# Fitting an antibody Fv to pokeweed Lectin-C

A surface made mostly of loops, with charged side chains beside nonpolar ones, poses a chemical problem: a binder must cover the nonpolar atoms without stranding charges away from water. Our target, Lectin-C from Phytolacca americana, offers such a surface. All structures and outcomes here are computed rather than measured, with each effect judged by comparing predicted interfaces.

Target sequence, possibly one domain of the protein: APVCGVRASGRVCPDGYCCSQWGYCGTTEEYCGKGCQSQCDYNRCGKEFGGKECHDELCCSQYGWCGNSDGHCGEGCQSQCSYWRCGKDFGGRLCTEDMCCSQYGWCGLTDDHCEDGCQSQCDLPT

Starting Fv: VH: QVQLVQSGAEVKKPGASVKVSCKASGYTLTGRQIHWVRQAPGQGLEWMGYIHLSNGDTKYNEKFRGKATMTSDTSASTAYMELSSLRSDDTAVYYCARKRPLQPSLAYWGQGTTVTVSS VL: DIVMTQSPSTLSASVGDRVTITCKASQDIWIALAWYQQKPGKAPKLLISDASTLQSGVPSRFSGSGSGTEFTLTISSLQPDDFATYFCQQSWEYPYTFGQGTKLEIK

Predicted starting complex, target first:
């Protein structure tokens, strides 16, 4: 049964979730796009949305979506495009999600990020 | 790494107040909420509310409205919670916590601040 | 407020056992439920979000299931490090509320 929207007495989803046209909560285009009933702009950003920057330092894709994939942070990214970058060449930026900063300024959790040459957050996680 | 570092333990008399701090270290936490959760001795967890570090907006559990006052210092990435008119049943460990991006659950927790109220 | 009811309150088990902890919500909370582990003197540690999403760094022997009003946390093969207190928490609406906890003890 629907948990949000018109078929659920106008309930809204928890913070950060869109209510789809079918009354279900989610964060992807299926929920936040056409037919969305509430909180539809939470994951929207960029020029078409008044220059809004994404929550949690996420990248704003060329199509105005918040995320951290290559499609969000790569070519065409509108804002906060250094989500995966860190360290001395990026103003001393620390990675989100407790990730290590590699010697080459990339965020990640592999040995290449967390061992020799790691710039920050190198004691990950026991 | 992202850390929430809380101020140290406090011992107070009934009627006093206490202000607990929670400093978020690491990157700028724009758009993030800092939640407060208490745990009385031998008891479960109670959500007290949250504050947005970027603009100071708050949401309180009504049980604690009037007892707790949450404030923030955005330039220092620090949230504060003041407890007023302390009573012995305010004795608890007070945690700050925050969510992970794109997830609704409290993934990062401070170490806790023990507040003891005794006569 | 949404009442979260855990069972059992205390569970005695041996290393290697499969254990299951149940959490009931007083109303439909969709999948907006988290599980936490807490050891004495420590902050809670998030194990599972959204009823079934295992958090990074949490052993795969932990799993969660359920939606609506009934949820379970399962440890498929209990290890010495798993003896702790476990809490469920709904994040469907404010105020967030926790179950009263399940203490998992060594038999």
């Amino acid at each position: 049964a629907p948990v949000c929207g018109v078929r659920a007495s106008g309930r809204v989803c928890p913070d950060g979730y869109c209510c789809s046209q079918w009354g279900y909560c989610g964060t992807t285009e299926e929920y936040c796009g056409k037919g969305c009933q509430s909180q539809c702009d939470y994951n929207r950003c960029g020029k078409e949305f008044g220059g809004k920057e994404c929550h949690d330092e996420l990248c704003c894709s060329q199509y105005g979506w918040c995320g951290n994939s290559d499609g969000h942070c790569g070519e065409g990214c509108q804002s906060q495009c250094s989500y995966w970058r860190c360290g001395k060449d990026f103003g001393g930026r620390l990675c989100t999600e407790d990730m290590c900063c590699s010697q080459y300024g990339w965020c990640g959790l592999t040995d290449d990020h967390c061992e020799d040459g790691c710039q920050s957050q190198c004691d990950l996680p026991t | 790494q992202v850390q929430l570092v809380q101020s140290g333990a406090e011992v107070k008399k009934p009627g006093a107040s206490v202000k607990v701090s929670c400093k978020a270290s690491g990157y700028t936490l724009t758009g993030r909420q800092i939640h407060w959760v208490r745990q009385a001795p031998g008891q479960g967890l109670e959500w007290m509310g949250y504050i947005h570090l970027s603009n100071g907006d708050t949401k309180y559990n009504e049980k604690f409205r009037g007892k707790a006052t949450m404030t923030s210092d955005t330039s220092a990435s620090t949230a504060y919670m003041e407890l007023s008119s302390l009573r012995s049943d305010d004795t608890a460990v007070y945690y700050c916590a925050r969510k992970r991006p794109l997830q609704p659950s409290l993934a990062y927790w401070g170490q806790g601040t023990t507040v003891t109220v005794s006569s | 407020d949404i009442v979260m009811t855990q069972s059992p309150s205390t569970l005695s088990a041996s290393v290697g056992d499969r254990v299951t902890i149940t959490c009931k919500a007083s109303q439909d909370i969709w999948i907006a439920l988290a599980w936490y582990q807490q050891k004495p003197g420590k902050a809670p540690k998030l194990l599972i979000s959204d009823a079934s999403t295992l958090q990074s760094g949490v052993p795969s022997r932990f799993s969660g299931s359920g939606s609506g009003t009934e949820f379970t946390l399962t440890i498929s093969s209990l290890q010495p490090d798993d003896f702790a207190t476990y809490f469920c928490q709904q994040s469907w609406e404010y105020p967030y509320t926790f179950g009263q906890g399940t203490k998992l003890e060594i038999k």

Numbering runs sequentially along each chain, and binder residues are labelled heavy or light. Each mutant is made from the incumbent, the best design so far. Initially that is the starting Fv, which has no reliable placement on the target.

## Heavy Thr28Phe/Pro101Phe and light Trp92Tyr

Heavy Thr28Phe/Pro101Phe with light Trp92Tyr leaves the modelled interaction about unchanged. Heavy Phe28 rests on target Leu94, and heavy Phe101 meets target Asp56, Tyr83 and Glu97. Light Tyr92 hydrogen-bonds to the backbone of target Val3 and Val12. These plausible contacts bring no net gain, and the starting Fv stays.

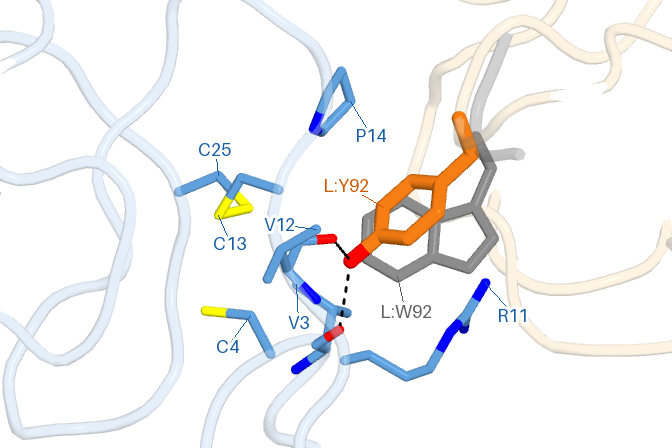
Light Trp92Tyr, with the old side chain gray, the new one orange, and target residues including Val3, Arg11, Val12 and Pro14 blue. The close-ups each come from a single predicted structure, whose polar contacts are dashed; only those that persist from model to model count as bonds in the text.

## Light Ser56Leu/Trp92Val

Light Ser56Leu/Trp92Val is predicted to be tolerated, without benefit, and is not kept. It makes CDR-L2 greasier and replaces a large CDR-L3 ring with a small branched group. Neither design docks convincingly, so contacts offer no explanation.

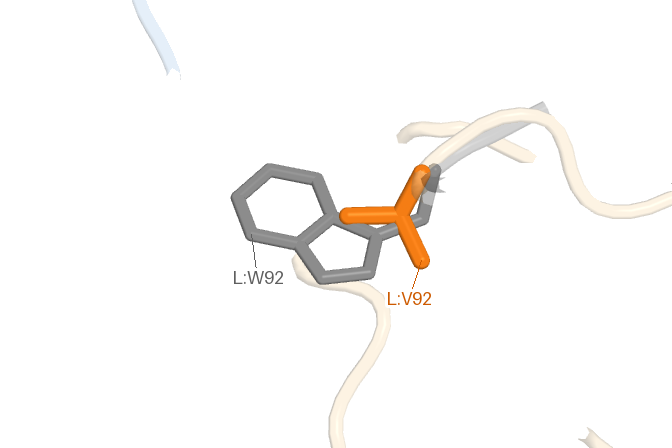
Light Trp92Val, with the old binder laid onto the new pose and no target residue near enough to draw.

## Light Ser56Ile/Trp92Ile

With light Ser56Ile/Trp92Ile, the modelled interaction gets weaker. Both positions now carry β-branched aliphatic side chains, and the placement remains uncertain. We cannot assign the loss to either mutation.

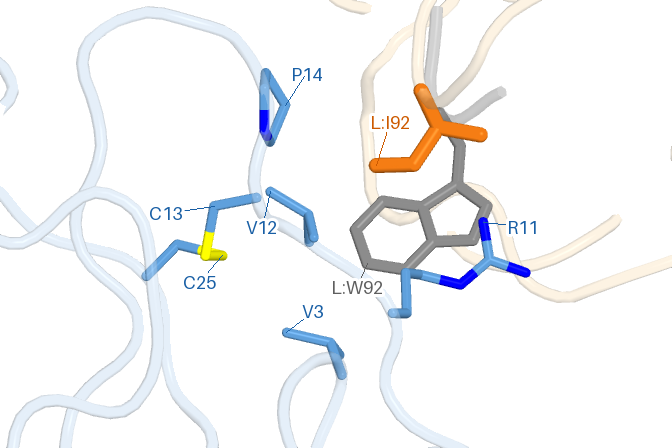
Light Trp92Ile beside target Val3, Arg11, Pro14 and Cys25.

## Light Trp92Phe

Light Trp92Phe is predicted to strengthen binding greatly, and this mutant becomes the incumbent. The Fv now takes a definite position, with the phenyl ring against target Val3, Arg11, Pro14 and Cys25. A lone mutation earns the credit. A flat, nonpolar ring smaller than indole probably suits this patch, where even arginine can offer its hydrocarbon stem for packing.

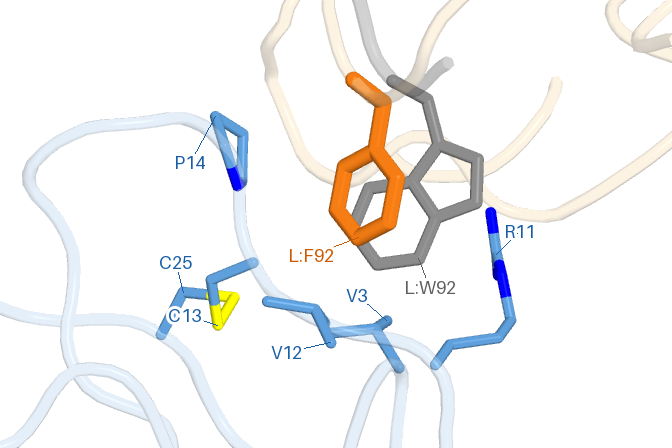
Light Trp92Phe beside target Val3, Arg11, Pro14 and Cys25.

## Heavy Arg98Asn/Pro101His and light Trp30Lys

Heavy Arg98Asn/Pro101His with light Trp30Lys is predicted to be severely damaging. In the incumbent's CDR-H3, heavy Arg98 forms a salt bridge with target Glu97, and heavy Pro101 lies against target Trp84 and Glu97. Light Trp30, in CDR-L1, covers target Pro14, Tyr17 and Cys25. The mutant has no dependable pose, and lost charge pairing, lost packing or both could be responsible.

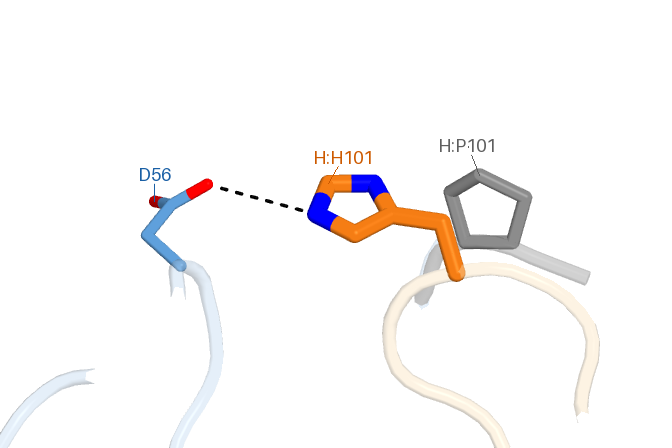
Heavy Pro101His near target Asp56, with the old binder laid onto the new pose.

## Heavy Arg32Tyr/Pro101Tyr and light Phe92Tyr

The modelled interaction gets much weaker with heavy Arg32Tyr/Pro101Tyr and light Phe92Tyr. Heavy position 32, in CDR-H1, trades salt bridges with target Asp56 and Glu57 for simple packing against that aspartate. Heavy Tyr101 meets target His55 and Leu58 in place of Trp84 and Glu97. Light Tyr92 gains hydrogen bonds to the target backbone but leaves target Cys25. Any of these changes could contribute.

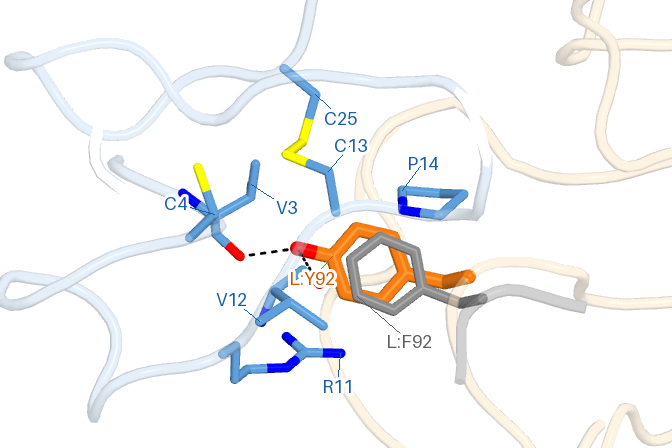
Light Phe92Tyr among target Val3, Arg11, Val12, Pro14 and Cys25.

## Heavy Pro101Phe

Heavy Pro101Phe alone makes little difference to predicted binding. The ring retains proline's partners, target Trp84 and Glu97, and adds target Asp56, Glu57 and Tyr83, while heavy Leu102 loses target Leu58. A wider footprint need not be a better one, and the incumbent keeps proline.

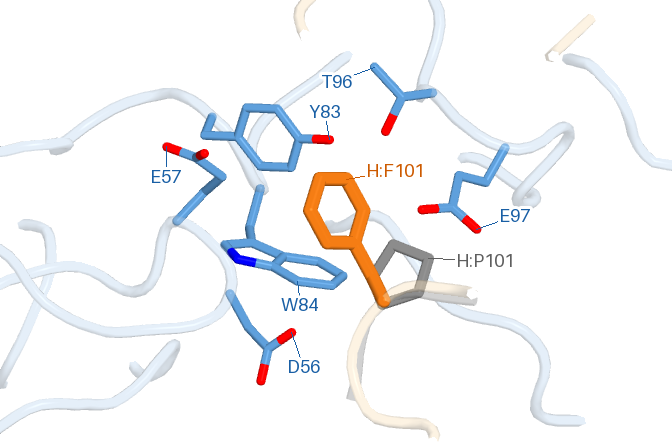
Heavy Pro101Phe with target Asp56, Glu57, Tyr83, Trp84 and Glu97.

## Heavy Arg32Tyr/Pro104Leu and light Ser91Tyr

Heavy Arg32Tyr/Pro104Leu with light Ser91Tyr is predicted to be advantageous, and all three mutations carry forward. In CDR-H3, heavy Leu104 reaches target Pro14, Asp15 and Tyr17, where proline makes no lasting contact. Heavy Tyr32 gives up the arginine's salt bridges, and light Tyr91, like serine, only grazes target Pro14.

Elsewhere, heavy Leu29 meets target Glu57 and heavy Arg100 pairs with target Asp98. The new packing at heavy 104 is an attractive explanation, but this mutant does not isolate it.

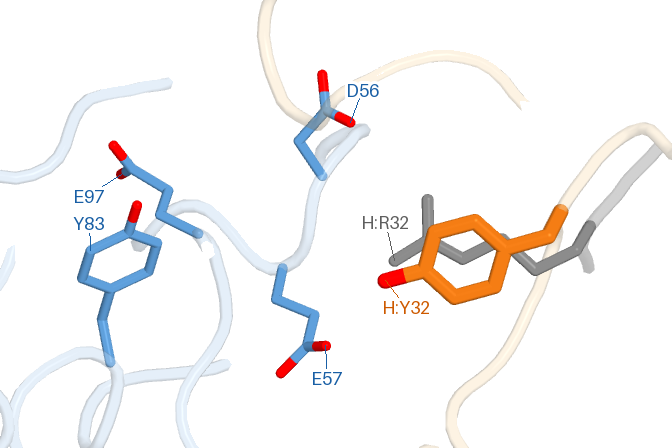
Heavy Arg32Tyr with target Asp56, Glu57, Tyr83 and Glu97.

## Heavy Asp57Glu and light Leu33Val

Heavy Asp57Glu with light Leu33Val is predicted to weaken binding slightly. Neither position, in CDR-H2 and CDR-L1 respectively, holds on to the target before or after. The effect is probably indirect: heavy Leu104 slips off target Asp15 and Tyr17, and heavy Leu29 off target Glu57.

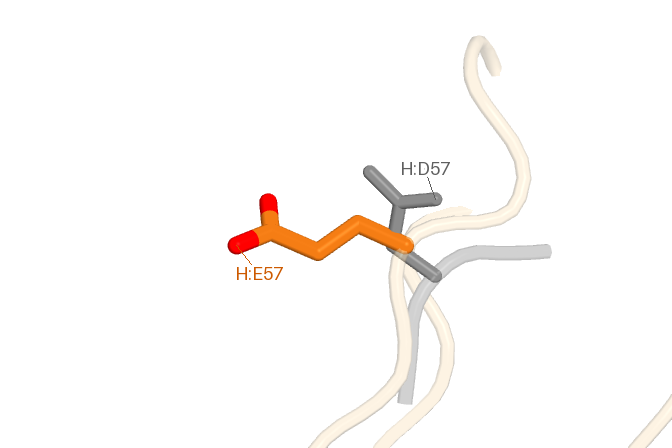
Heavy Asp57Glu, with no target residue close enough to show.

## Heavy Pro101Phe and light Phe92Trp/Glu93Ser

Combining heavy Pro101Phe with light Phe92Trp/Glu93Ser makes the modelled interaction far weaker. Light Trp92 reaches target Cys13 but loses target Val3, and light Ser93 lacks the glutamate's salt bridge to target Arg11. Heavy Phe101 adds packing against target Asp56 and Leu58. The earlier single mutants make the restored tryptophan a likely culprit, though the missing charge may also matter.

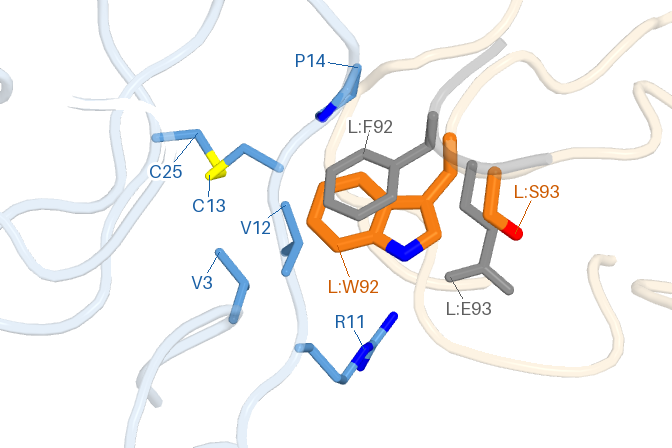
Light Phe92Trp/Glu93Ser beside target Val3, Arg11, Cys13 and Pro14.

## Heavy Arg100Thr

Heavy Arg100Thr is predicted to be damaging. This CDR-H3 position exchanges a salt bridge with target Asp98 for packing against target Glu97. Heavy Arg98 picks up the abandoned aspartate, but heavy Leu102 loses target Asp56 and Leu58. The long cation may both complement this acidic region and help position the loop.

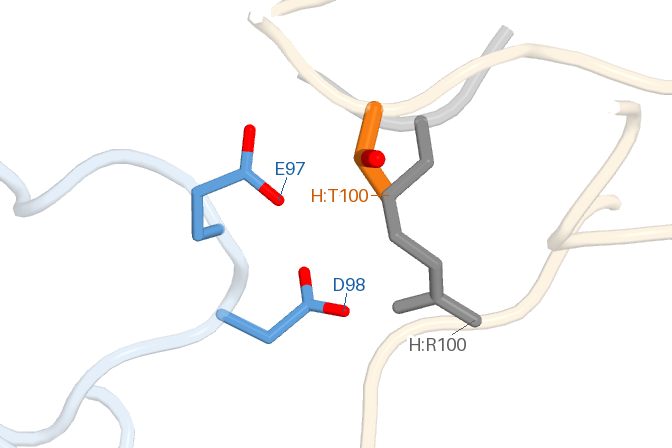
Heavy Arg100Thr next to target Glu97 and Asp98.

## Heavy Gln33Lys/Asp57Glu

With heavy Gln33Lys/Asp57Glu, the modelled interaction holds about steady, and the incumbent stands. Heavy Lys33, in CDR-H1, forms a salt bridge with target Asp15, which glutamine only brushes. Heavy Glu57 stays out of contact, and heavy Leu29 loses target Glu57. That loss, or the cost of stripping water from charges, may offset the new pairing.

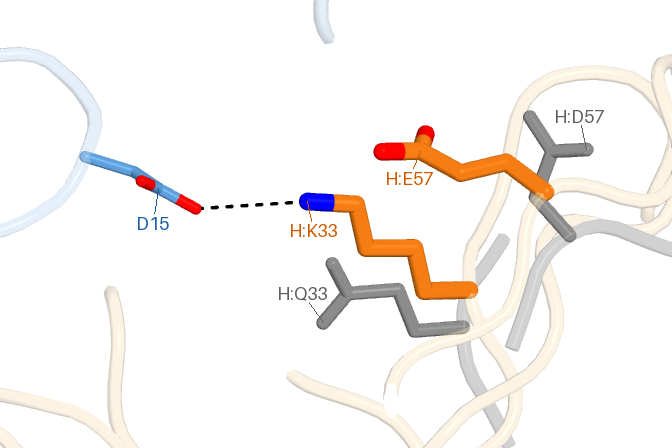
Heavy Gln33Lys/Asp57Glu, shown with target Asp15.

## Heavy Pro101Thr and light Trp30Glu/Tyr94Trp

Predicted binding weakens sharply with heavy Pro101Thr and light Trp30Glu/Tyr94Trp. In the incumbent, heavy Pro101 touches target Glu97, light Trp30 covers the patch around target Pro14, and light Tyr94 hydrogen-bonds to target Asp15. The mutant cannot be placed reliably. A carboxylate seems a poor substitute for indole on a nonpolar patch, but the three effects are inseparable.

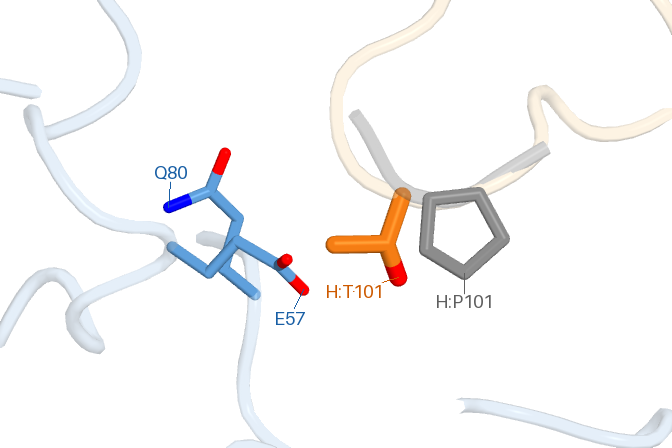
Heavy Pro101Thr near target Glu57 and Gln80, with the old binder laid onto the new pose.

## Heavy Leu104Lys

Heavy Leu104Lys is predicted to be highly damaging. Lysine still touches target Asp15 and Tyr17, and hydrogen-bonds to the aspartate's backbone, but loses target Pro14. Heavy Arg100 and Leu102 also release target Asp98 and Asp56, respectively. Despite the neighbouring acid, this position appears to need nonpolar packing more than positive charge.

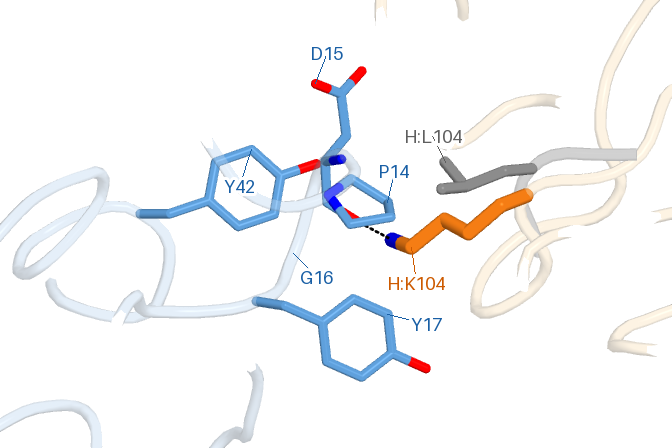
Heavy Leu104Lys with target Pro14, Asp15 and Tyr17.

## Heavy Pro101Arg and light Gln27Ser/Asp50Ile

Heavy Pro101Arg with light Gln27Ser/Asp50Ile weakens the modelled interaction. Heavy Arg101 gains a salt bridge to target Asp56, while heavy Arg100 loses its own to target Asp98 and heavy Leu102 leaves target Leu58. Light position 27 still skims target Arg11, and light position 50 loses a faint touch on target Tyr17. The new charge pair may come at its neighbours' expense, although the light mutations could contribute.

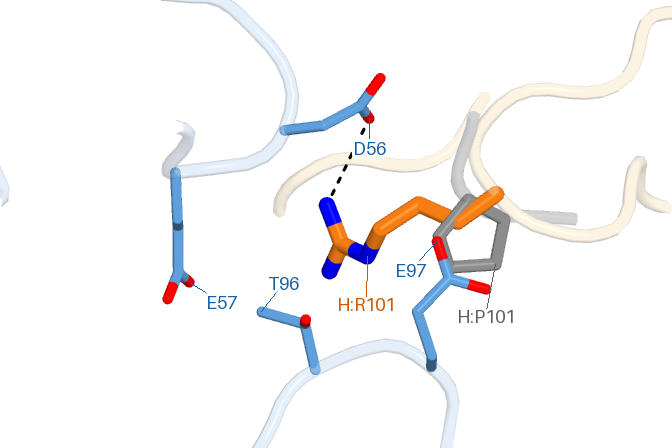
Heavy Pro101Arg among target Asp56, Glu57, Thr96 and Glu97.

## Light Phe92Tyr

On its own, light Phe92Tyr is predicted to weaken binding greatly. The ring keeps target Arg11, Pro14 and Cys25, but packing against target Val3 gives way to a hydrogen bond with its backbone. Heavy Leu29, Arg100 and Leu102 lose contacts too. Accommodating one extra hydroxyl may shift the whole Fv, at a cost the hydrogen bond cannot repay.

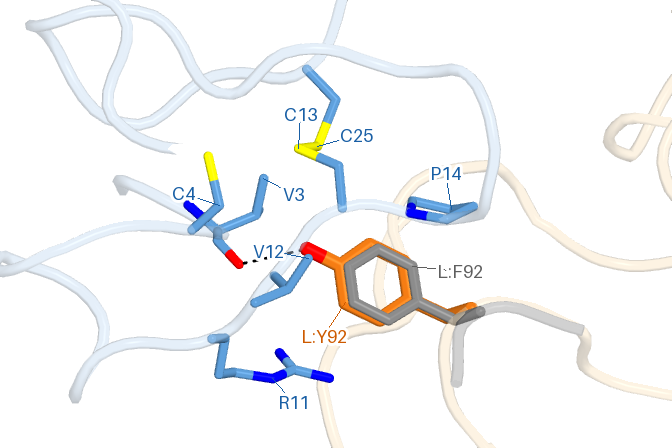
Light Phe92Tyr beside target Val3, Arg11, Pro14 and Cys25.

## Heavy Thr28Ile/Gln33Lys

The modelled interaction gets stronger with heavy Thr28Ile/Gln33Lys, which becomes the incumbent. In CDR-H1, heavy Ile28 settles against target Glu97, whereas threonine only grazes target Leu94. Heavy Lys33 again pairs with target Asp15, and heavy Thr30 gains hydrogen bonds to target Glu57, although heavy Arg100 and Tyr108 release target Asp98.

Since the same lysine brings no gain alongside heavy Asp57Glu, the isoleucine may matter, perhaps by reseating the loop. Neither mutation is tested alone.

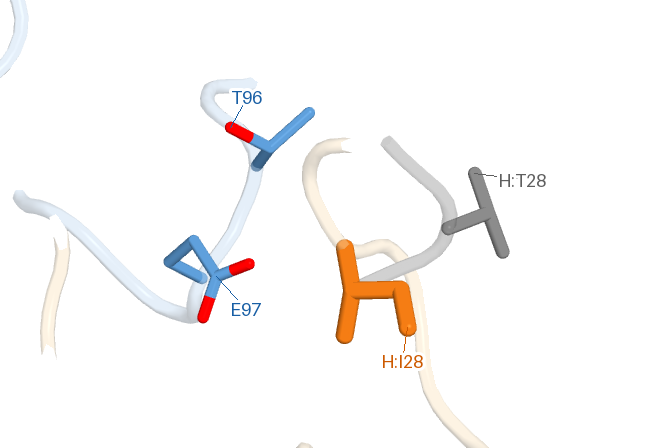
Heavy Thr28Ile next to target Thr96 and Glu97.

## What this target wants from a binder

The best design carries heavy Thr28Ile/Arg32Tyr/Gln33Lys/Pro104Leu and light Ser91Tyr/Trp92Phe. Its interface is confidently modelled, and its predicted binding is far stronger than the starting Fv's.

Final Fv: VH: QVQLVQSGAEVKKPGASVKVSCKASGYILTGYKIHWVRQAPGQGLEWMGYIHLSNGDTKYNEKFRGKATMTSDTSASTAYMELSSLRSDDTAVYYCARKRPLQLSLAYWGQGTTVTVSS VL: DIVMTQSPSTLSASVGDRVTITCKASQDIWIALAWYQQKPGKAPKLLISDASTLQSGVPSRFSGSGSGTEFTLTISSLQPDDFATYFCQQYFEYPYTFGQGTKLEIK

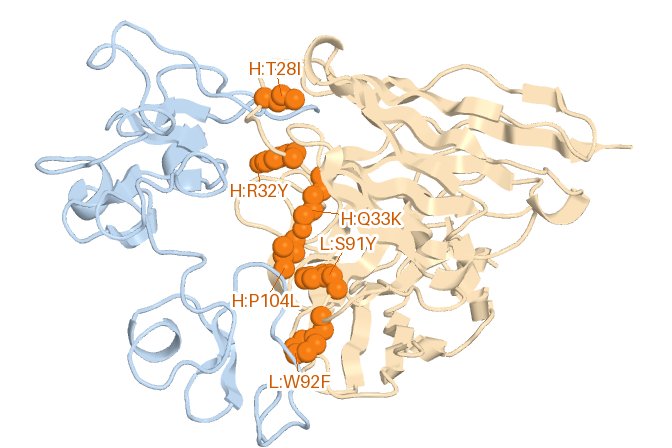
The final complex, with the target pale blue, the binder pale orange and side chains that differ from the start as orange spheres.

The predictions favor nonpolar cover around target Pro14. Phenylalanine at light 92 is the clearest preference, and leucine at heavy 104 does much better than lysine. Light Trp30 shares this patch, though it is only ever replaced in combination. At the rim, light Glu93 pairs with target Arg11, while heavy Lys33 and light Tyr94 engage target Asp15.

Over the acidic loops, the models favor positive charge combined with packing. Heavy Arg98 and Lys99 pair with target Glu97 and Asp56, and heavy Pro101 and Leu102 lie against target Trp84. Heavy Tyr27 through Thr30 add packing and hydrogen bonds around target Glu57 and Glu97. Arginine is preferred to threonine at heavy 100, although it ends up against target Leu109 without its salt bridge.

The predictions argue against tyrosine or tryptophan at light 92, lysine at heavy 104 and, less certainly, either charge at light 30. They also suggest weighing every new hydrogen bond or salt bridge against the packing it displaces.